# Minibinder mutations against a bacterial helix-turn-helix protein

The target is a bacterial helix-turn-helix domain-containing protein.

Target sequence: MGGDDILKCKIKNSELAKENIALQGLTQVEFSVIIGISNSYLSQVLNGKRTCKSSTAKKIADALHSDIKTQFNVFDYGVE

Starting minibinder: PSPKEILRGVLEAGKKANDPEVREDALDAARYLFREMGKKGLIKILKEIAKTDSDEKVRLAARRLANTLDDIDDLSEEEFIDLIRSELKQIGQ

In silico complex, binder last:
């Protein structure tokens, strides 16, 4: 239980991610359906207003045909 | 009605959420459920709806909400209501 969710991910480049979504012919709503999370939450993550867990970051990166390190800065809040 | 039946009704209300009364009633029910169940209780029943409901839009909305709530450490009532409001709009499209 404790220590399982210590990695948080914040989008590096909101505009690049949004451009990638658009280049796939997808609206953000359509992308949220693919990712399987609420569109309002996805919006906060994509705009850098909120971090997400690494599992969500992986889903987003995979759907962008990319990887976590390219799309997100990764932070380890569980290690001091 | 059971918390699952209430929540299923909240999600199905999205089909008519352009009607302000339908939307307001659904949000009131959502507030009740949040206060009664908390985040973990809501995730449990959302996962059940996502697996068993006959309506594809309801199943998908429940799955998105369950995933989203699981990703948020400290869920406030207003955050939950905002998430519900967003899902109602999305189902109604």
């Amino acid at each position: 239980m404790g220590g399982d969710d210590i990695l948080k991910c914040k989008i590096k480049n909101s505009e690049l991610a949004k451009e990638n979504i658009a280049l796939q012919g997808l609206t953000q709503v359509e992308f949220s359906v693919i990712i399987g999370i609420s569109n309002s939450y996805l919006s906060q993550v994509l705009n850098g207003k909120r971090t997400c867990k690494s599992s969500t970051a992986k889903k987003i990166a995979d759907a962008l045909h990319s990887d976590i390190k390219t799309q997100f800065n990764v932070f380890d809040y569980g290690v001091e | 009605p059971s918390p699952k039946e209430i929540l299923r009704g909240v999600l199905e209300a999205g089909k008519k959420a352009n009607d302000p009364e339908v939307r307001e009633d659904a949000l009131d029910a959502a507030r009740y459920l949040f206060r009664e169940m908390g985040k973990k209780g809501l995730i449990k029943i959302l996962k059940e709806i996502a697996k068993t409901d006959s309506d594809e839009k309801v199943r998908l909305a429940a799955r998105r909400l369950a995933n989203t709530l699981d990703d948020i450490d400290d869920l406030s009532e207003e955050e939950f209501i905002d998430l519900i409001r967003s899902e109602l709009k999305q189902i109604g499209q």

All structures and binding outcomes here are predictions drawn from modeled interfaces, not measurements.

## Candidate 1: L83Y

With L83Y, in the binder's helix 5, predicted affinity increases greatly. The leucine only grazes target S38, S40 and Y41. The tyrosine rests against them and reaches target Q44, adding packing and a hydrogen bond. Its broad ring and polar tip probably suit this hydroxyl- and amide-rich patch. Binder D82 also gains a hydrogen bond to target S40, while binder T68 loses one to the side chain of target S38. This candidate becomes the baseline.

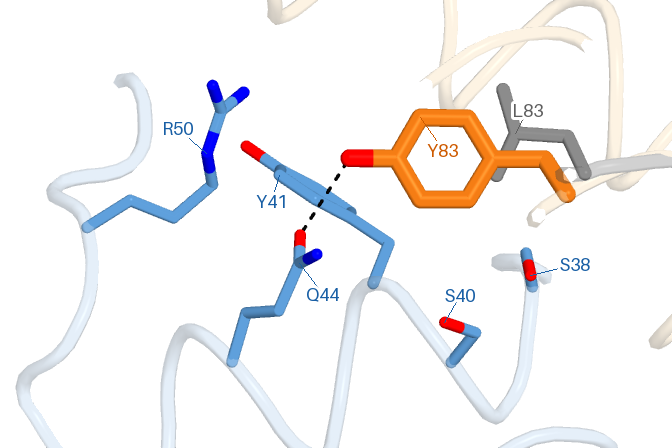
L83Y, with the old side chain gray, the new one orange, and target residues including S40, Y41 and Q44 blue. In every panel, a dashed line is a polar contact in that particular model; the description keeps to bonds found in a majority of the models.

## Candidate 2: R64Y

R64Y, in helix 4, scores below the baseline and is dropped. The tyrosine keeps the arginine's contacts with target G36 and I37 and adds V33, and binder T68 regains its lost hydrogen bond. However, binder D82, Y83 and Q90 lose contacts with target S40, S38 and V29, respectively. Accommodating the ring may cost helix 5 some of its fit.

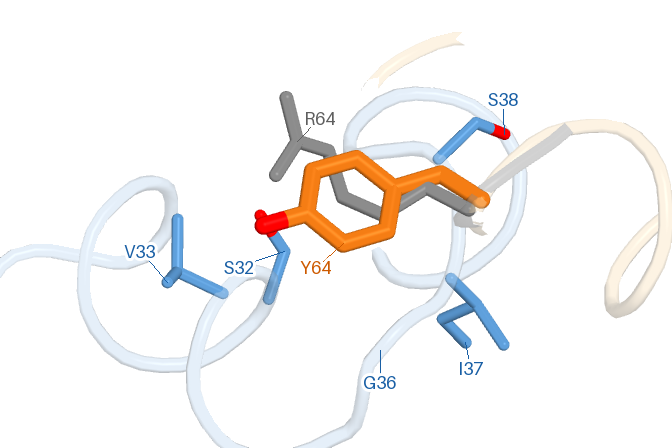
R64Y beside target V33, G36 and I37.

## Candidate 3: D28E/S86D

Computed binding goes down with D28E/S86D, so neither mutation is kept. Position 28, in helix 2, makes no lasting target contact. In helix 5, D86 replaces the serine's glancing contacts with hydrogen bonds to the target backbone at N39 and S40, and binder T68 recovers its bond to target S38. These gains may be outweighed as binder D82 loses its bond to target S40 and binder Y83 its packing against target Q44.

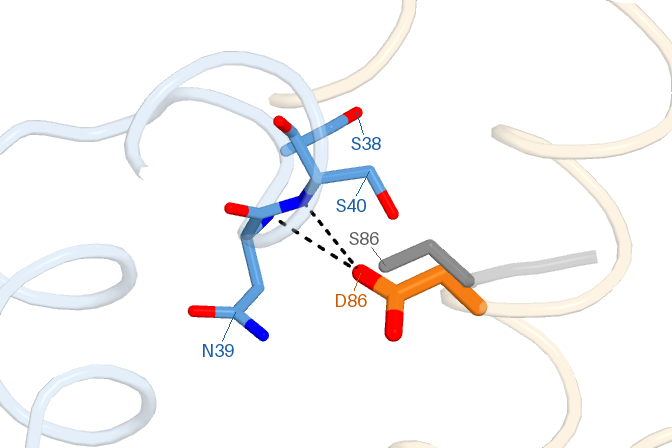
S86D with target S38, N39 and S40.

## Candidate 4: T68F/D70Y/Q90Y

T68F/D70Y/Q90Y is expected to hurt severely and is discarded. In the baseline, T68 of helix 4 nestles against target S38 and Y41 and hydrogen-bonds to the S38 backbone. The backbone of binder D70 bonds to target K53, and binder Q90 touches target V29. The new rings may crowd the interface, but the candidate cannot be placed reliably, so its contacts are unknown.

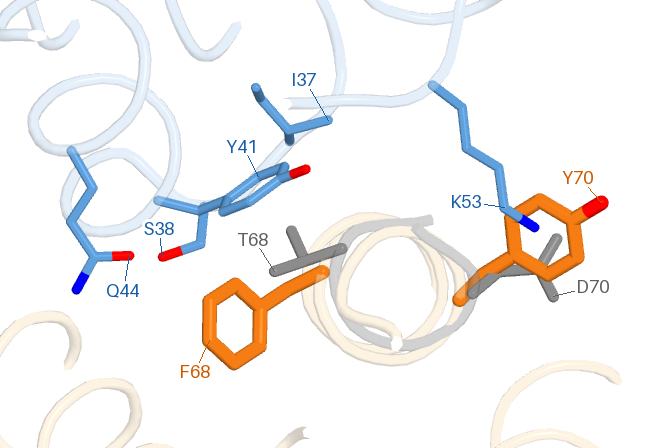
T68F and D70Y overlaid on the baseline pose, near target S38, Y41 and K53.

## Candidate 5: D71Y/D73Y

Predicted affinity decreases sharply with D71Y/D73Y, and the baseline stands. Binder D71, in helix 4, hydrogen-bonds to target Y41 and T56 and lies against K53. Binder D73, in the following loop, forms a salt bridge with target K8. No dependable complex emerges with the tyrosines, plausibly because bulky neutral rings replace small acids beside these lysines.

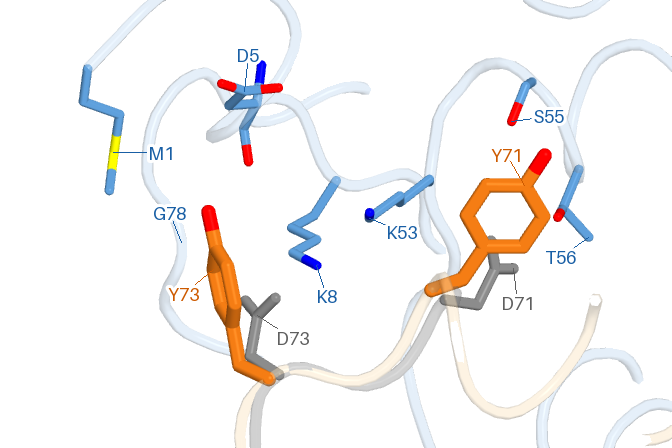
D71Y and D73Y superimposed on the baseline pose, with target K8, K53 and T56.

## Candidate 6: T68I/E79Q/Y83N

T68I/E79Q/Y83N is far inferior by the score and is set aside. Its binding geometry is uncertain, so any explanation rests on chemistry. Isoleucine lacks the threonine hydroxyl that can bond to the target's S38 backbone. Glutamine cannot keep the salt bridge from E79, in helix 5, to target R50, and asparagine has no ring to cover target Y41 and Q44.

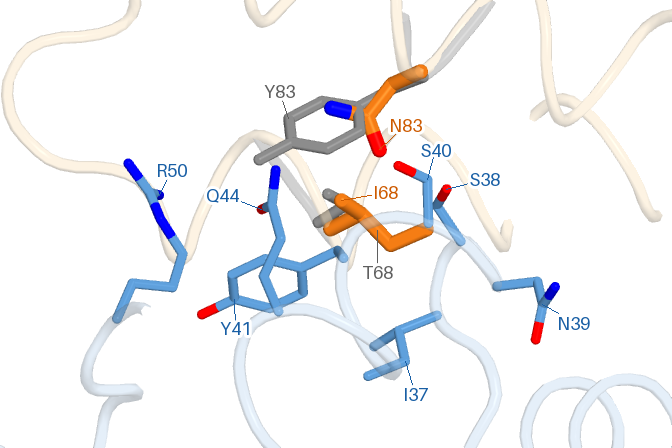
Y83N and T68I laid onto the baseline pose, near target S38, Y41 and Q44.

## Candidate 7: R23L/R64K

Computed binding goes up with R23L/R64K, which becomes the baseline. K64 retains the arginine's contacts with target G36 and I37, extends them to S32 and S38, and hydrogen-bonds to S32. Binder L60, S86 and E87 settle against target V33, S40 and S38, respectively, although binder Y83 eases off S38. Position 23, in helix 2, stays out of steady contact. The slimmer lysine is thus the likelier cause, but neither mutation is tested alone.

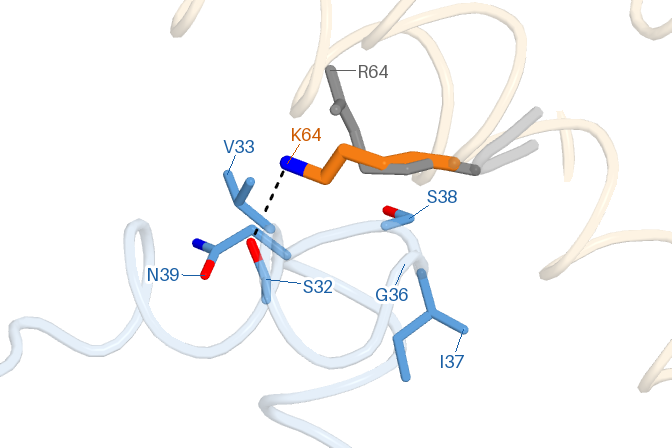
R64K among target S32, G36, I37 and S38.

## Candidate 8: N67L/D71T/Y83L

N67L/D71T/Y83L scores far below the baseline and is not kept. Leucine cannot reproduce the hydrogen bond from N67, in helix 4, to the target's G36 backbone. Threonine removes the charge beside target K53, and L83 gives up the tyrosine that now bonds to target Q44 and R50. Any of these losses could matter, and the candidate has no trustworthy bound model to distinguish them.

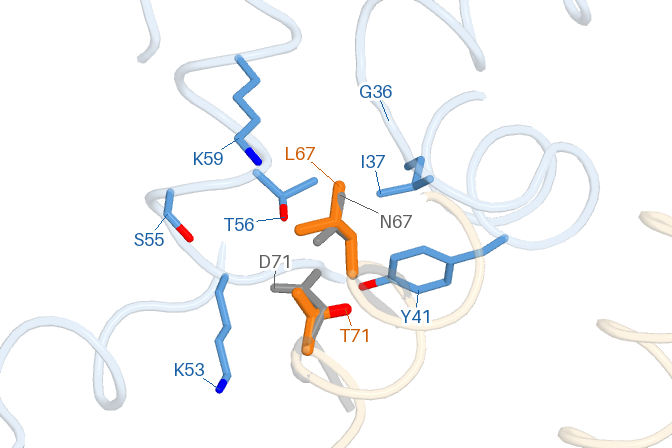
D71T and N67L overlaid on the baseline pose, with target G36, Y41, K53 and T56.

## Candidate 9: K47R

K47R leaves predicted affinity about the same, and the baseline keeps its lysine. Neither side chain at this helix 3 position steadily engages the target, and both are positive, which probably explains the indifference.

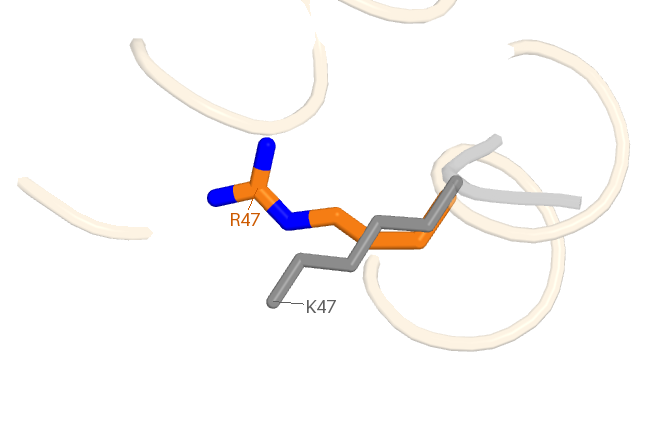
K47R, with no target residue near enough to draw.

## Candidate 10: I72W/Y83S/Q90S

With I72W/Y83S/Q90S, computed binding goes down steeply, and the baseline is retained. In the loop, W72 leans on target Y41 and R50 as the isoleucine does. S83, however, merely brushes target S38 and S40, and S90 scarcely reaches target V29. Binder K64, E79 and D82 also lose contacts with target S38, R50 and S40, respectively, while binder D71 gains a bond to the target's K53 backbone. A weakened helix 5 surface is the likely explanation.

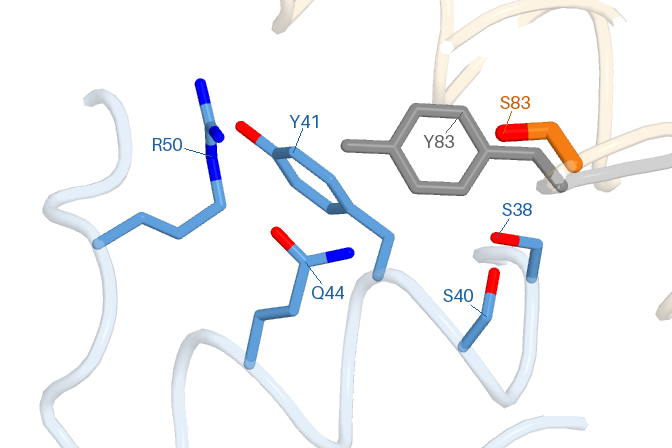
Y83S with target S40, Y41, Q44 and R50.

## Candidate 11: D71R

D71R alone is expected to hurt greatly and is rejected. The aspartate hydrogen-bonds to target Y41 and T56, whereas the arginine candidate finds no convincing placement. A long, positive side chain probably fits this site poorly and repels target K53. This single mutation shows that position 71 is sensitive in its own right.

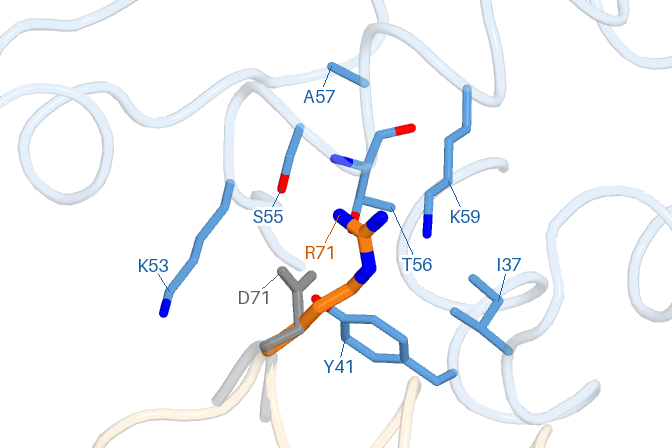
D71R superimposed on the baseline pose, near target Y41, K53 and T56.

## Candidate 12: D71E/I72Y

D71E/I72Y is much inferior by the score, so the baseline holds. Its bound arrangement is unresolved. Glutamate preserves the charge, but its extra methylene may spoil the bonds to target Y41 and T56. Alternatively, tyrosine may not fit where binder I72 meets target Y41 and R50.

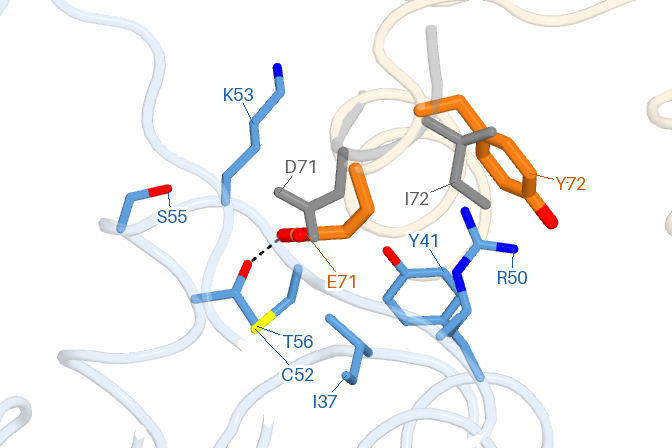
D71E and I72Y with target Y41, R50, K53 and T56.

## Candidate 13: G9A/E24K/R63S

Predicted affinity increases with G9A/E24K/R63S, and all three mutations enter the baseline. Positions 9 and 24, in helices 1 and 2, have no persistent target contact. Position 63, in helix 4, only skims target G36 before and after. The contacts do not explain the gain, though helix stabilization by alanine or a redistribution of charge might contribute.

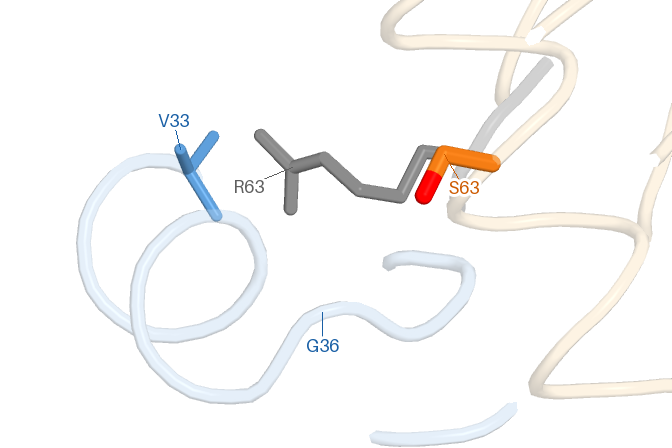
R63S near target V33 and G36.

## Candidate 14: D71H/D73G

D71H/D73G scores far below the new baseline and is dropped. The baseline's D71 bonds to target Y41 and T56, and its D73 now pairs with target K8 and K53. The candidate's own contacts cannot be assigned reliably. Removing both acids probably forfeits the attraction to these lysines, and glycine may loosen the loop.

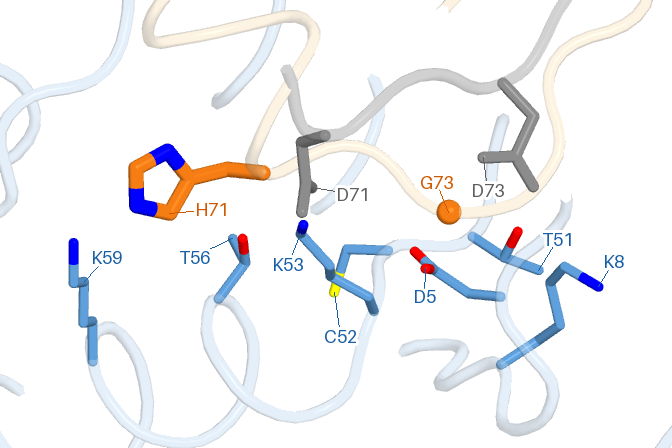
D71H and D73G with target K8, K53 and T56.

## Candidate 15: A61S

Predicted affinity decreases with A61S, in helix 4, so alanine stays. Neither residue holds a target contact, yet nearby binder K64 loses its hydrogen bond to target S32 and its close fit against S32 and S38. Serine, more polar and less helix-favoring, may subtly shift the helix that presents the lysine.

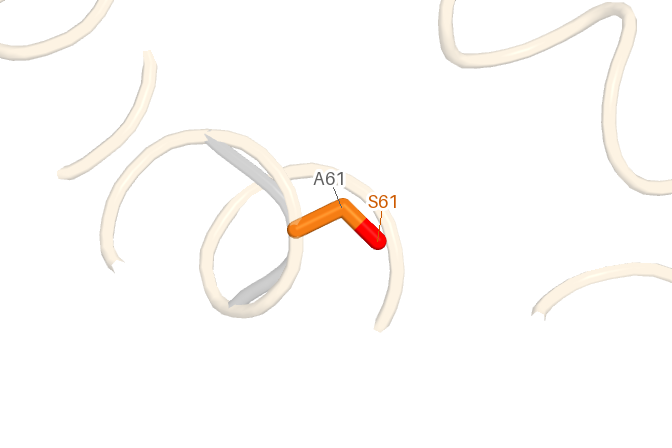
A61S, with no target residue close enough to show.

## Candidate 16: I45V

I45V scores about level with the baseline and is not adopted. This helix 3 position lacks regular target contact with either residue, and the binder apparently tolerates a slightly smaller hydrophobic side chain here.

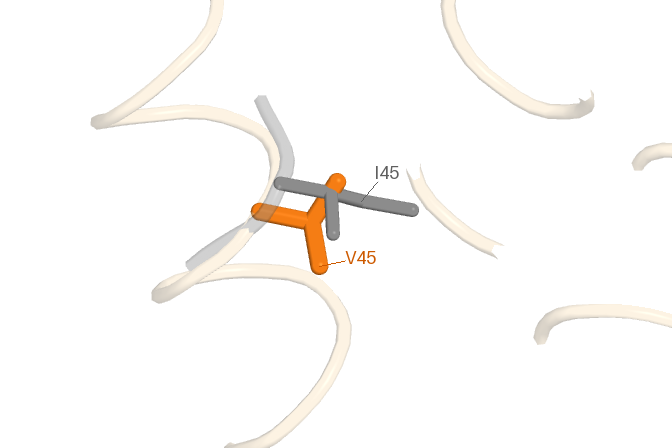
I45V, with no target residue within drawing range.

## Candidate 17: T68E/D74M/Y83N

Computed binding goes down markedly with T68E/D74M/Y83N, and the candidate is discarded. No credible placement is available to explain why. Glutamate may be too long or too charged for the threonine's site against target S38 and Y41, and asparagine again removes the ring that spans target S40, Y41 and Q44. Binder D74, in the loop, has no stable contact to lose.

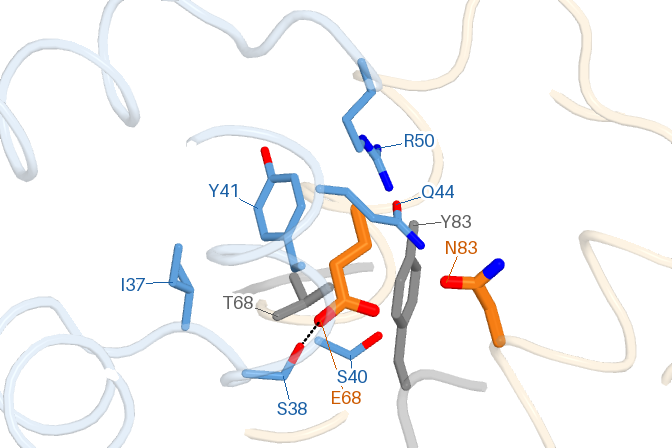
T68E and Y83N with target S38, Y41 and Q44.

## Candidate 18: K64T/D82T/Q90R

K64T/D82T/Q90R is inferior by the score and is not carried forward. Of the lysine's contacts, T64 keeps only target I37. In helix 5, T82 bonds to target S40 through its own backbone instead of its side chain, and R90 still meets target V29. Binder L60 parts from target V33, and binder E87 from target S38 and N39. Shortening residue 64 is a plausible cause, though it is not isolated.

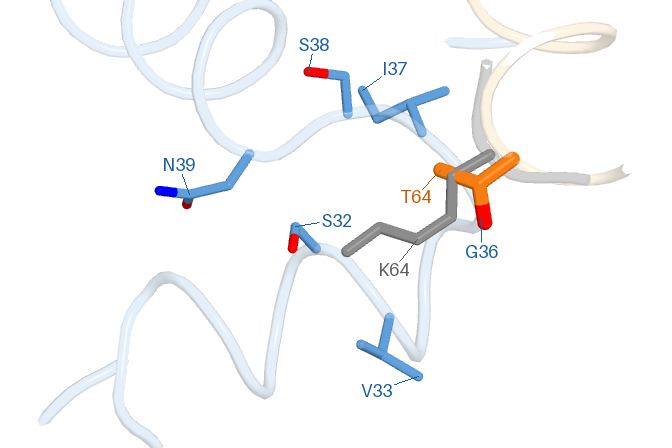
K64T beside target S32, G36, I37 and S38.

## The final design

The best design is candidate 13, which carries G9A/R23L/E24K/R63S/R64K/L83Y. It scores far above the starting design, and its interface is predicted with confidence.

Final sequence: PSPKEILRAVLEAGKKANDPEVLKDALDAARYLFREMGKKGLIKILKEIAKTDSDEKVRLAASKLANTLDDIDDLSEEEFIDYIRSELKQIGQ

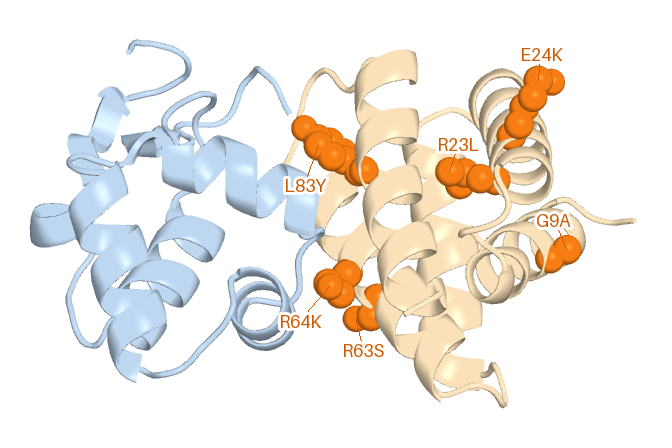
The whole final complex, with the target pale blue, the binder pale orange, and side chains that differ from the start as orange spheres.

## What this target wants from a binder

The predictions favor an interface carried by binder helices 4 and 5 and the loop between them. The clearest preferences are at positions 83 and 71. Tyrosine at 83 covers target S40, Y41 and Q44 and hydrogen-bonds to Q44 and R50. Aspartate at 71 bonds to target Y41 and T56 beside K53, and every candidate that replaces it scores far lower.

On less direct evidence, the models favor a long, slender lysine at binder position 64, reaching target S32, and a small hydroxyl-bearing threonine at binder position 68, beside target S38. Acids at binder positions 73 and 79 complement target K8, K53 and R50. Binder N67, D82, S86 and E87 supply further hydrogen bonds, while L60, I72 and Q90 add packing.

The predictions argue against shrinking binder residue 83, removing the interface acids, crowding positions 68 and 71, or placing tyrosine at 64. Conservative changes in helix 3 appear neutral, but positions without target contact can still matter, as alanine is favored over serine at 61.